# Tuning an antibody Fv against a bacterial AMP-binding enzyme C-terminal domain

The target, a bacterial AMP-binding enzyme C-terminal domain-containing protein: MIIRGGENVYCVEVENALFTHPEVTDAAVVGIPDRILGEEVGAVIQVRSQATLSEEALRHYLSERLAAFKVPCRIEMLREPLPRNANGKILKAELKLRFIAADTPSR

The starting Fv: VH: QVQLVESGAEVKKPGSSVKVSCKASGGSFNLLLVSWVRQAPGRGLEWMGRFEVMFDKANYAQNFPGRVTITADKSTSTVYMELRSLTSDDTAVYYCARLRPGNIMDVWGQGTMVTVSS VL: AIRMTQSPSTLSASVGDRVTITCRASQTISGYLAWYQQKPGKAPKLLIYDADILESGVPSRFSGSGSGTEFTLTISSLQPDDFATYYCQQYDPSGRWTFGQGTRLEIK

The predicted pose of the binder on its target:
């Protein structure tokens, strides 16, 4: 569960909405630390190799299915498989670090 | 593993409607994406529409304008396809098929024969 | 709507033959193409998806290829179980899906 500015966002609800999209083959939703909101909603999406889906088109698709505060504000699209452990569970801690690293200025 | 079992064969008169059921098991019904496909005797496959159970959202083929409605009953884990204003051209086997992520029809019902005759 | 045209409509072949079935789209599609096998009285069975990816459990003698407007299904060495009707299907993200008219593969 993500708490975003006092609102509850269940990762599985957002993930299930993502799985309805024709170009999405895998998805993971994580909370990203945010100084103002406490957390913000991030999504890492595996798309099909031929996909032309943009981040904005995906946000629009989700806005037709989910309340606005549940729509991920941060989206990363990948062509490669999402990282999983031997039991098939997505390694969300690794995915969260991708968003945190992206927030850190490069030197 | 998802399994789909369809309702039995039906005989209908022109001008009436038919409602075919597709009962799903072996997965979460709320997560089910279903497509409906028909096949007239000796003919090819024809896509009719797609349905998202979770969001109660449908997309319909253009060749059935205003005649197809797809619905679901979560309490019975059943998806329905209703075809209205039947003609003899609607005589066909009607299949439901599950769409896995990527919208690929990987699991099919056994088919429901609908015969329209006067 | 994207029209899918298969050729040939009927194909006669012998066990052991290499056979190729072609599916042509009326406009360019992005490789959202599947192939199905159907035997009389049975539901279609998925063979190939995304133009060239073999479905789990399908024999490796089946393969798919193509891009743009032309796609092929190949059976490298025909087996008795392969005599059936074959359909291509496009599933473009626009959501208006169509099938080819089918190719009936018969024993010679």
């Amino acid at each position: 569960m993500i708490i975003r500015g006092g609102e509850n966002v269940y990762c599985v609800e957002v993930e299930n909405a993502l799985f309805t999209h024709p170009e999405v083959t895998d998805a993971a939703v994580v909370g990203i630390p945010d100084r103002i909101l406490g957390e913000e909603v991030g999504a890492v999406i595996q798309v099909r190799s031929q996909a032309t889906l943009s981040e904005e088109a995906l946000r629009h698709y989700l806005s037709e299915r989910l309340a606005a505060f549940k729509v991920p504000c941060r989206i990363e699209m990948l062509r490669e498989p999402l990282p999983r452990n031997a039991n098939g569970k997505i390694l969300k801690a690794e995915l969260k670090l991708r968003f945190i690293a992206a927030d850190t200025p490069s030197r | 593993q998802v399994q789909l079992v369809e309702s039995g064969a039906e005989v209908k008169k022109p001008g009436s409607s038919v409602k075919v059921s597709c009962k799903a098991s072996g997965g979460s019904f709320n997560l089910l994406l279903v497509s409906w496909v028909r096949q007239a005797p000796g003919r090819g496959l024809e896509w009719m529409g797609r349905f998202e159970v979770m969001f109660d959202k449908a997309n319909y083929a253009q060749n059935f304008p205003g005649r197809v409605t797809i619905t679901a009953d979560k309490s019975t884990s059943t998806v329905y396809m209703e075809l209205r204003s039947l003609t003899s051209d609607d005589t066909a086997v009607y299949y439901c098929a599950r769409l896995r992520p990527g919208n690929i029809m990987d699991v099919w019902g056994q088919g429901t024969m609908v015969t329209v005759s006067s | 709507a994207i029209r899918m045209t298969q050729s040939p409509s009927t194909l006669s072949a012998s066990v052991g033959d290499r056979v190729t079935i072609t599916c042509r789209a009326s406009q360019t599609i992005s490789g959202y193409l599947a192939w199905y096998q159907q035997k009389p009285g049975k539901a279609p069975k998925l063979l190939i998806y995304d133009a060239d990816i073999l479905e789990s459990g399908v024999p490796s003698r089946f393969s798919g290829s193509g891009s743009g407007t032309e796609f092929t299904l190949t059976i490298s060495s025909l087996q008795p179980d392969d005599f059936a009707t074959y359909y291509c299907q496009q599933y473009d993200p626009s959501g208006r899906w169509t099938f080819g008219q089918g190719t009936r593969l018969e024993i010679k």

Numbering runs sequentially along each chain, and antibody residues are marked heavy or light. Nothing here is measured: structures and outcomes alike are computed predictions.

The site has a helical side, including target N16, A17, F19, T20, Y61 and R65, and a loop side around P22, E23, V24, R48 and Q50. Heavy CDR-H2 covers the helices, with heavy E52 salt-bridged to target R65. CDR-H3 sits in the middle, while the light chain gathers around target E23 and R48. Each round changes the template, meaning the best design so far.

## Round 1

The mutant is light Y32R with light P93Y, and predicted binding is greatly diminished.

In the template, light Y32 of CDR-L1 hydrogen-bonds to target E23 and lies against R48 and Q50, while light P93 of CDR-L3 also touches E23. The variant has no reliable placement. Disturbing both neighbours of E23 may be too much in this background, though that says little about either change in another setting.

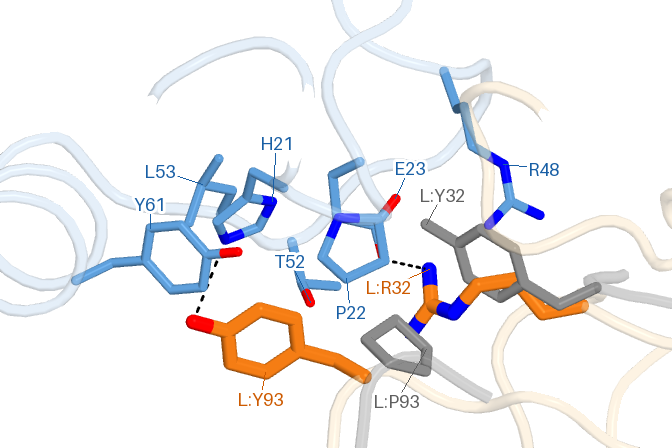
Light Y32R and P93Y near target P22, E23 and R48, with old side chains gray, new ones orange and target residues blue. Only one of the repeated predictions is pictured each time, with dashes for its possible hydrogen bonds; the description keeps to bonds found in a majority of the models.

## Round 2

The consequence of heavy G102S with light G31A and Y32S is much weaker predicted binding.

Heavy G102 in CDR-H3 hydrogen-bonds through its backbone to target R48, and light G31 only grazes target Q50. No convincing complex forms. Serine cannot cover the surface that light Y32 does, and a side chain at heavy 102 may hinder the backbone's approach.

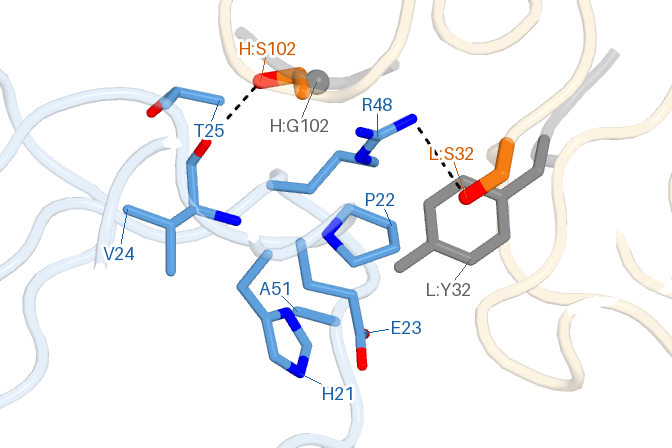
Heavy G102S and light Y32S beside target E23, V24 and R48.

## Round 3

Where heavy G102D and light P93I are made, the modelled affinity falls steeply.

Aspartate might seem a natural partner for target R48, but the existing bond comes from the backbone, which may need glycine's flexibility. Isoleucine also replaces the proline resting on target E23. With the variant's position uncertain, the effects cannot be separated.

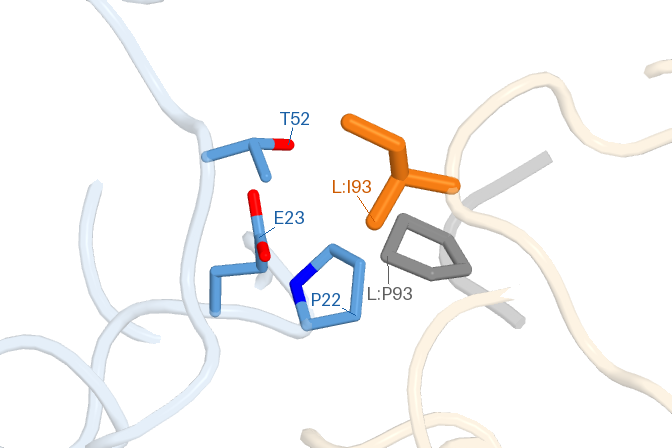
Light P93I with target P22, E23 and T52.

## Round 4

For heavy E52Y with light S30L, the computed verdict is strongly detrimental.

Heavy E52 pairs with target R65 and hydrogen-bonds to Y61, while light S30 rests against target Q50. The variant finds no dependable binding mode. Tyrosine adds bulk and removes the negative charge, so losing the salt bridge is a plausible cause.

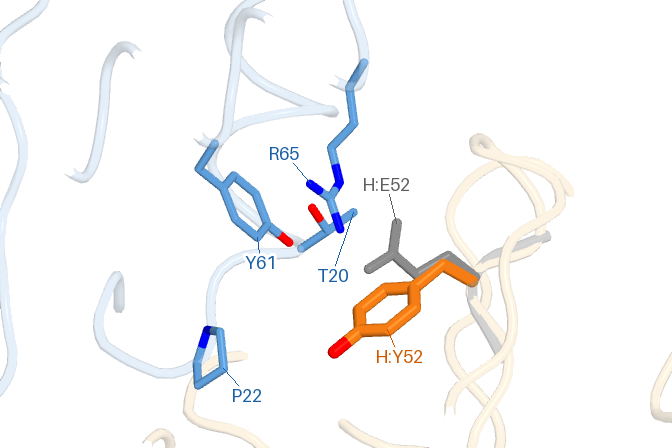
Heavy E52Y, laid onto the template's pose, near target T20, Y61 and R65.

## Round 5

In the mutant carrying heavy E52I and light S30G, expected binding is sharply diminished.

Isoleucine is smaller than tyrosine but offers nothing polar to target Y61 or R65, and glycine removes the side chain beside target Q50. The placement is again unreliable, which suggests that bulk alone is not the problem.

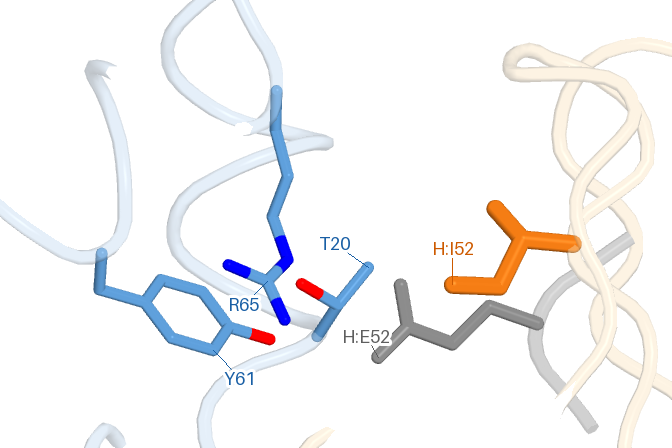
Heavy E52I with target T20, Y61 and R65.

## Round 6

Light Y32W, P93Y and R96T together weaken predicted binding.

Light W32 still lies against target E23 and R48 and touches target A51 in place of Q50, but the hydrogen bond to E23 is gone. Light Y93 leaves E23 for target P22 and Y61. Light 96 has no lasting contact before or after. The new aromatic packing apparently fails to repay what is lost.

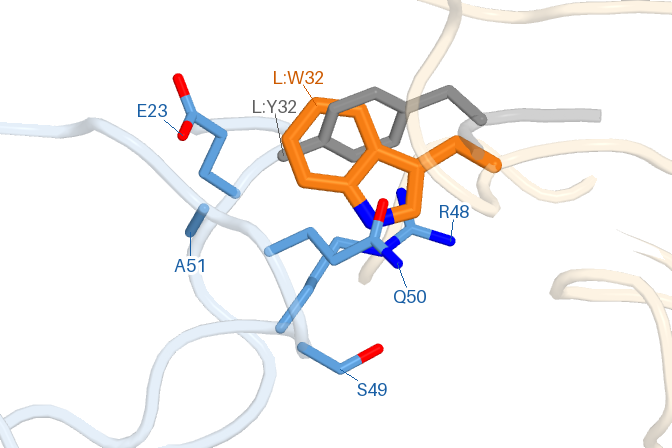
Light Y32W beside target E23, R48, Q50 and A51.

## Round 7

With heavy E52A and N103W, the computed affinity drops a long way.

Heavy N103 in CDR-H3 hydrogen-bonds to the backbone of target T20 and leans on P22. Tryptophan may crowd that spot, but alanine also removes the acid facing target R65, which could suffice. There is no trustworthy structure to decide between them.

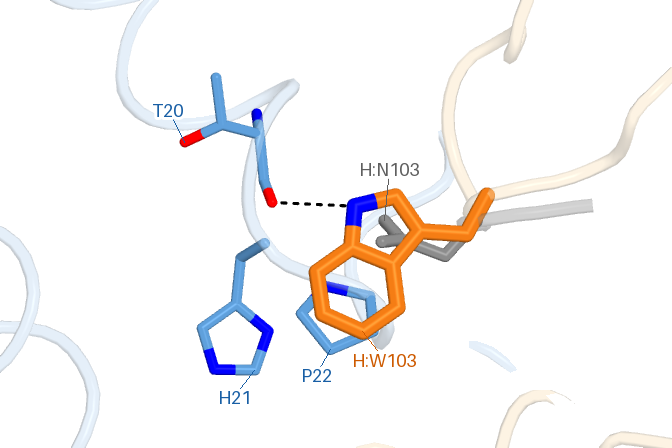
Heavy N103W near target T20, H21 and P22.

## Round 8

The variant with heavy K57E, heavy G102E and light D50W is predicted to be severely impaired.

Heavy K57 sits close to target R65, so reversing its charge looks attractive. However, light D50W in CDR-L2 removes a salt bridge to target R48, and heavy G102 again gains a side chain. The Fv has no clear placement, and any benefit near R65 is hidden.

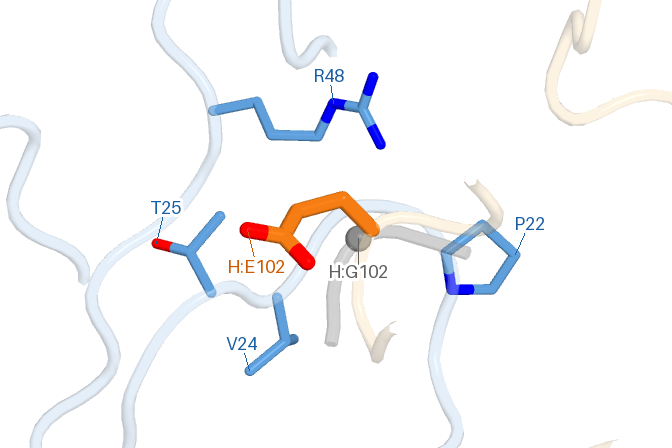
Heavy G102E, overlaid on the template's pose, with target V24, T25 and R48.

## Round 9

The mutant combines heavy L32N with light A51V and P93Y, and predicted binding is enhanced. All three changes enter the template.

Heavy L32 in CDR-H1 has no stable contact, whereas asparagine lies against target N16 and hydrogen-bonds to its backbone. Neither light V51 nor light Y93 engages the target steadily. Elsewhere, heavy G102 gains a main-chain bond with target V24, heavy P101 reaches T25 and heavy M54 reaches E13. Heavy L31 releases target N16, and light 32 and 93 stop packing against E23. The asparagine is the most direct explanation, although it is not tested alone.

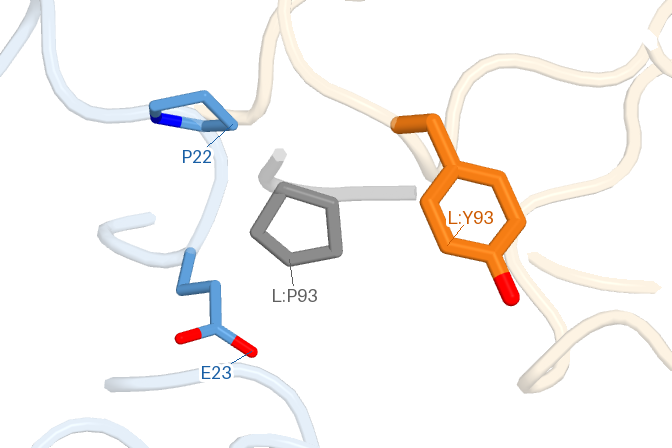
Light P93Y with target P22 and E23.

## Round 10

The consequence of heavy F55H with light S94F is stronger modelled binding, and both are carried forward.

Heavy H55 keeps the phenylalanine's contacts with target A17 and R65 but gives up T20 and L66, while heavy M54 leaves target E13. Light F94 settles on target P22, where serine makes no steady contact. Aromatic rings pack well against proline, which may account for the gain, though the more polar histidine could contribute.

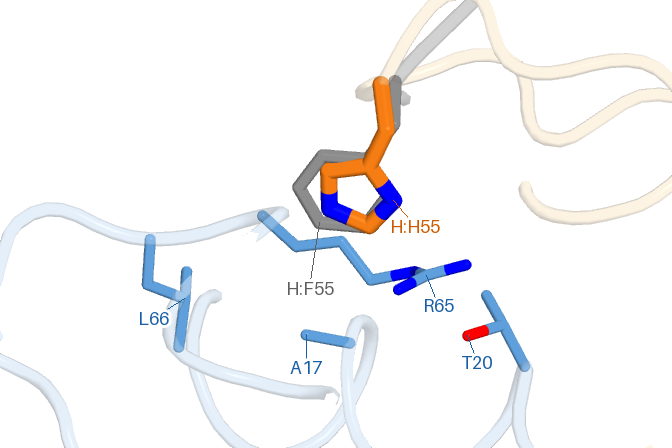
Heavy F55H among target A17, T20, R65 and L66.

## Round 11

Where heavy H55Y and light Y32Q are made, predicted affinity is roughly preserved, and the template stays.

Heavy Y55 adds contact with target T20, and light Q32 hydrogen-bonds to target R48 instead of packing against it. The Fv shifts: light D92 gains a salt bridge to R48, but heavy G102 loses its bond there and heavy N103 leaves target T20 and P22. Gains and losses seem to cancel.

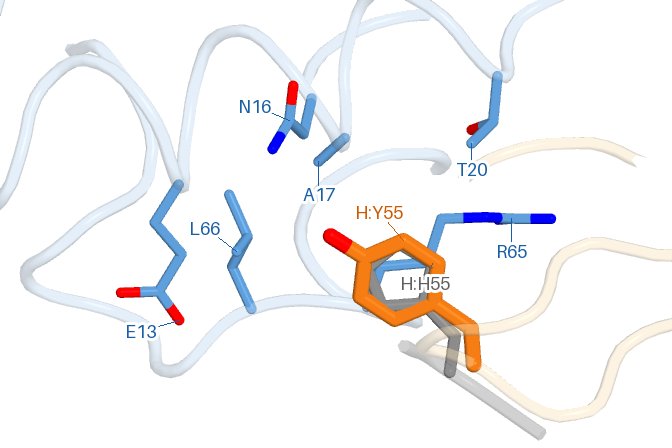
Heavy H55Y near target A17, T20 and R65.

## Round 12

For heavy E52W with heavy G102L, the computed verdict is heavily detrimental.

In this template, heavy E52 touches target T20 and pairs with R65, while the heavy G102 backbone bonds to target V24 and R48. Large hydrophobic residues probably suit neither polar arrangement, and no credible complex emerges.

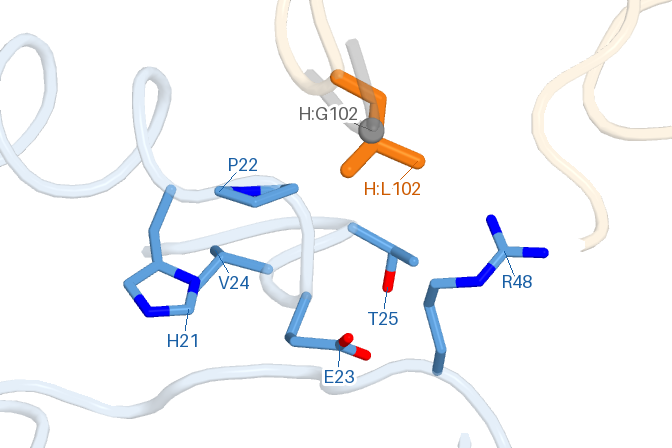
Heavy G102L beside target V24, T25 and R48.

## Round 13

In the heavy E52Q, light Y32Q mutant, expected binding is greatly diminished.

The placement is unreliable, but the comparison is useful. Light Y32Q, beside target R48, is tolerated in round 11, so suspicion falls on heavy E52Q. Glutamine keeps glutamate's shape without its charge, suggesting that target R65 needs a true salt bridge.

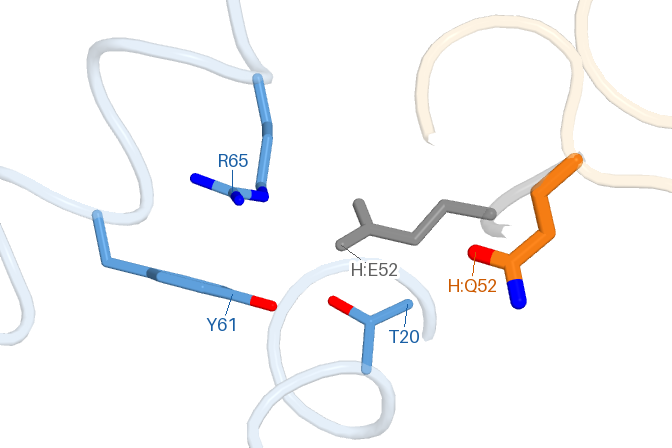
Heavy E52Q with target T20, Y61 and R65.

## Round 14

Heavy L33V and K57L with light F94L leave predicted binding much weaker.

Heavy L33 only brushes target F19 and T20, heavy K57 lies along target E64 and R65, and light F94 covers target P22. Losing the lysine's charge near E64 or the ring on P22 could matter, but the variant's structure is too uncertain to tell.

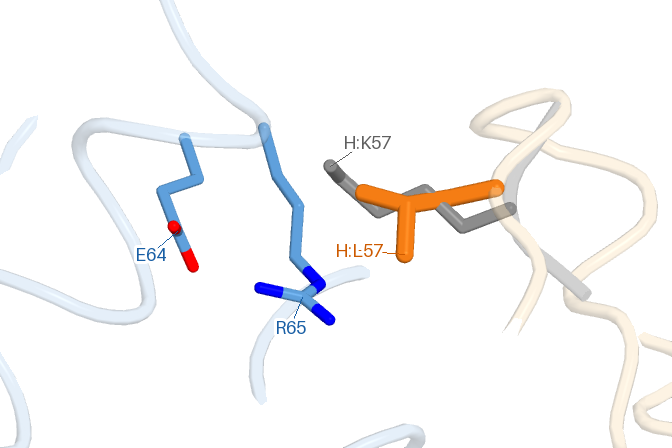
Heavy K57L beside target E64 and R65.

## Round 15

With heavy L33Y and light S30D and Y91D, the modelled affinity plunges.

Light S30 scarcely reaches target Q50, whereas light Y91 supports target R48. No settled binding mode appears. An acid may be a poor substitute for that ring despite its complementary charge, and tyrosine at heavy 33 may be too large beside target F19 and T20.

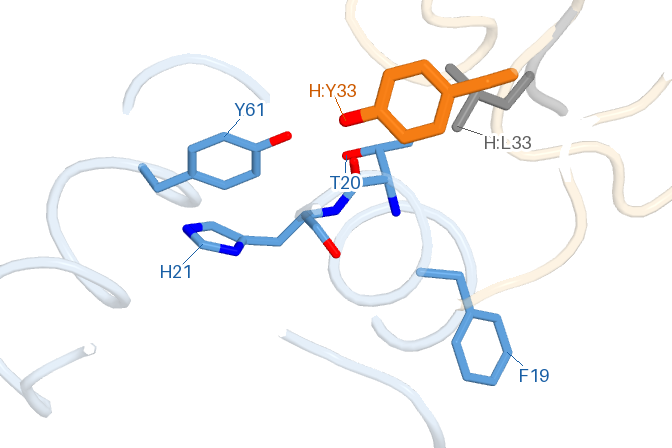
Heavy L33Y, placed on the template's pose, near target F19, T20 and Y61.

## Round 16

Heavy H55F and N103R with light F94Q come out as detrimental in the prediction.

Heavy F55 regains target L66. Heavy R103 keeps the asparagine's contacts and adds a hydrogen bond to target Y61, and CDR-L1 gains bonds to target R48. Against that, light Q94 leaves target P22, heavy R50 loses its bond to the T20 backbone, and heavy G102 loses R48. Those losses appear to outweigh the new hydrogen bonds.

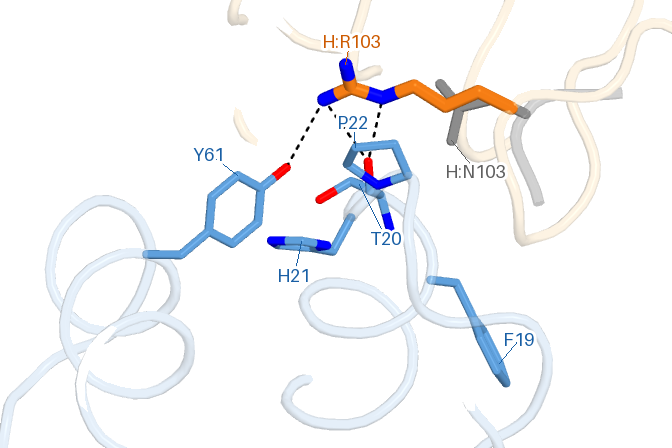
Heavy N103R with target T20, P22 and Y61.

## Round 17

The mutant is heavy N103S with light Y32R, and computed binding is enhanced. It becomes the template.

Heavy S103 gives up the bond to target T20 and only skims P22. Light R32 reaches the P22 backbone with a hydrogen bond while still lying against target R48. That puts like charges together, but a new salt bridge from light D92 to R48 may compensate. The light S30 backbone also bonds to R48, while heavy G102 and light D50 let go of it.

Light R32 and Y93, the pair that fares so poorly in round 1, now coexist. The smaller serine may make room for arginine, or the other retained changes may help.

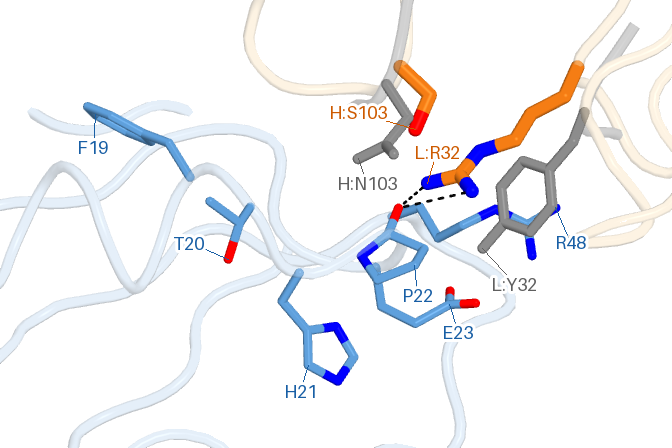
Light Y32R and heavy N103S near target T20, P22 and R48.

## Round 18

The consequence of light F94S with light G95F is essentially preserved binding in the prediction, so the template is kept.

Light S94 loses target P22, and light F95, previously a glycine without steady contact, takes it over. A ring on this proline seems to serve about equally from either position.

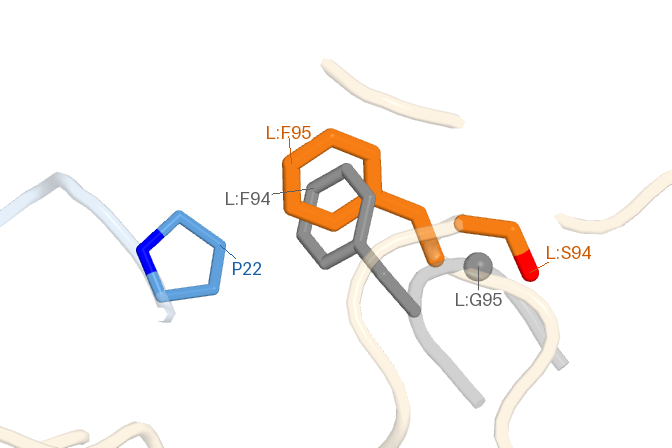
Light F94S and G95F with target P22.

## What this target wants from a binder

The best design comes from round 17 and carries heavy L32N, F55H and N103S with light Y32R, A51V, P93Y and S94F. It is predicted to be far better than the start, with moderate confidence in its interface.

Its sequence: VH: QVQLVESGAEVKKPGSSVKVSCKASGGSFNLNLVSWVRQAPGRGLEWMGRFEVMHDKANYAQNFPGRVTITADKSTSTVYMELRSLTSDDTAVYYCARLRPGSIMDVWGQGTMVTVSS VL: AIRMTQSPSTLSASVGDRVTITCRASQTISGRLAWYQQKPGKAPKLLIYDVDILESGVPSRFSGSGSGTEFTLTISSLQPDDFATYYCQQYDYFGRWTFGQGTRLEIK

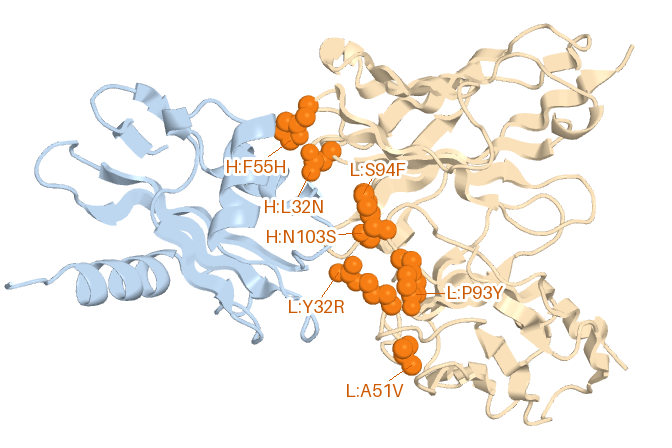
The whole final complex, with the target pale blue, the binder pale orange and side chains that differ from the start as orange spheres.

On the helical side, the predictions favor glutamate at heavy 52 for target R65 and Y61, asparagine at heavy 32 for N16, and arginine at heavy 50 for the T20 backbone. Heavy 55 accommodates different rings against target A17 and R65, with heavy K57 alongside E64.

In the middle, they favor a compact CDR-H3: proline at heavy 101 against target F19 and T25, glycine at heavy 102 for main-chain pairing with V24, and serine at heavy 103 when light R32 reaches the P22 backbone. On the loop side, they favor an aromatic ring from light 94 or 95 over target P22, and an acid for target R48, supplied by light D92 in the final design.

The changes to avoid are removing the charge at heavy 52 and adding a side chain at heavy 102, since every variant doing either is predicted to bind far worse. Replacing heavy L33 or K57 also accompanies large predicted losses. Because changes always come in groups, these preferences are inferences, and light Y32R shows how much an outcome can depend on the rest of the design.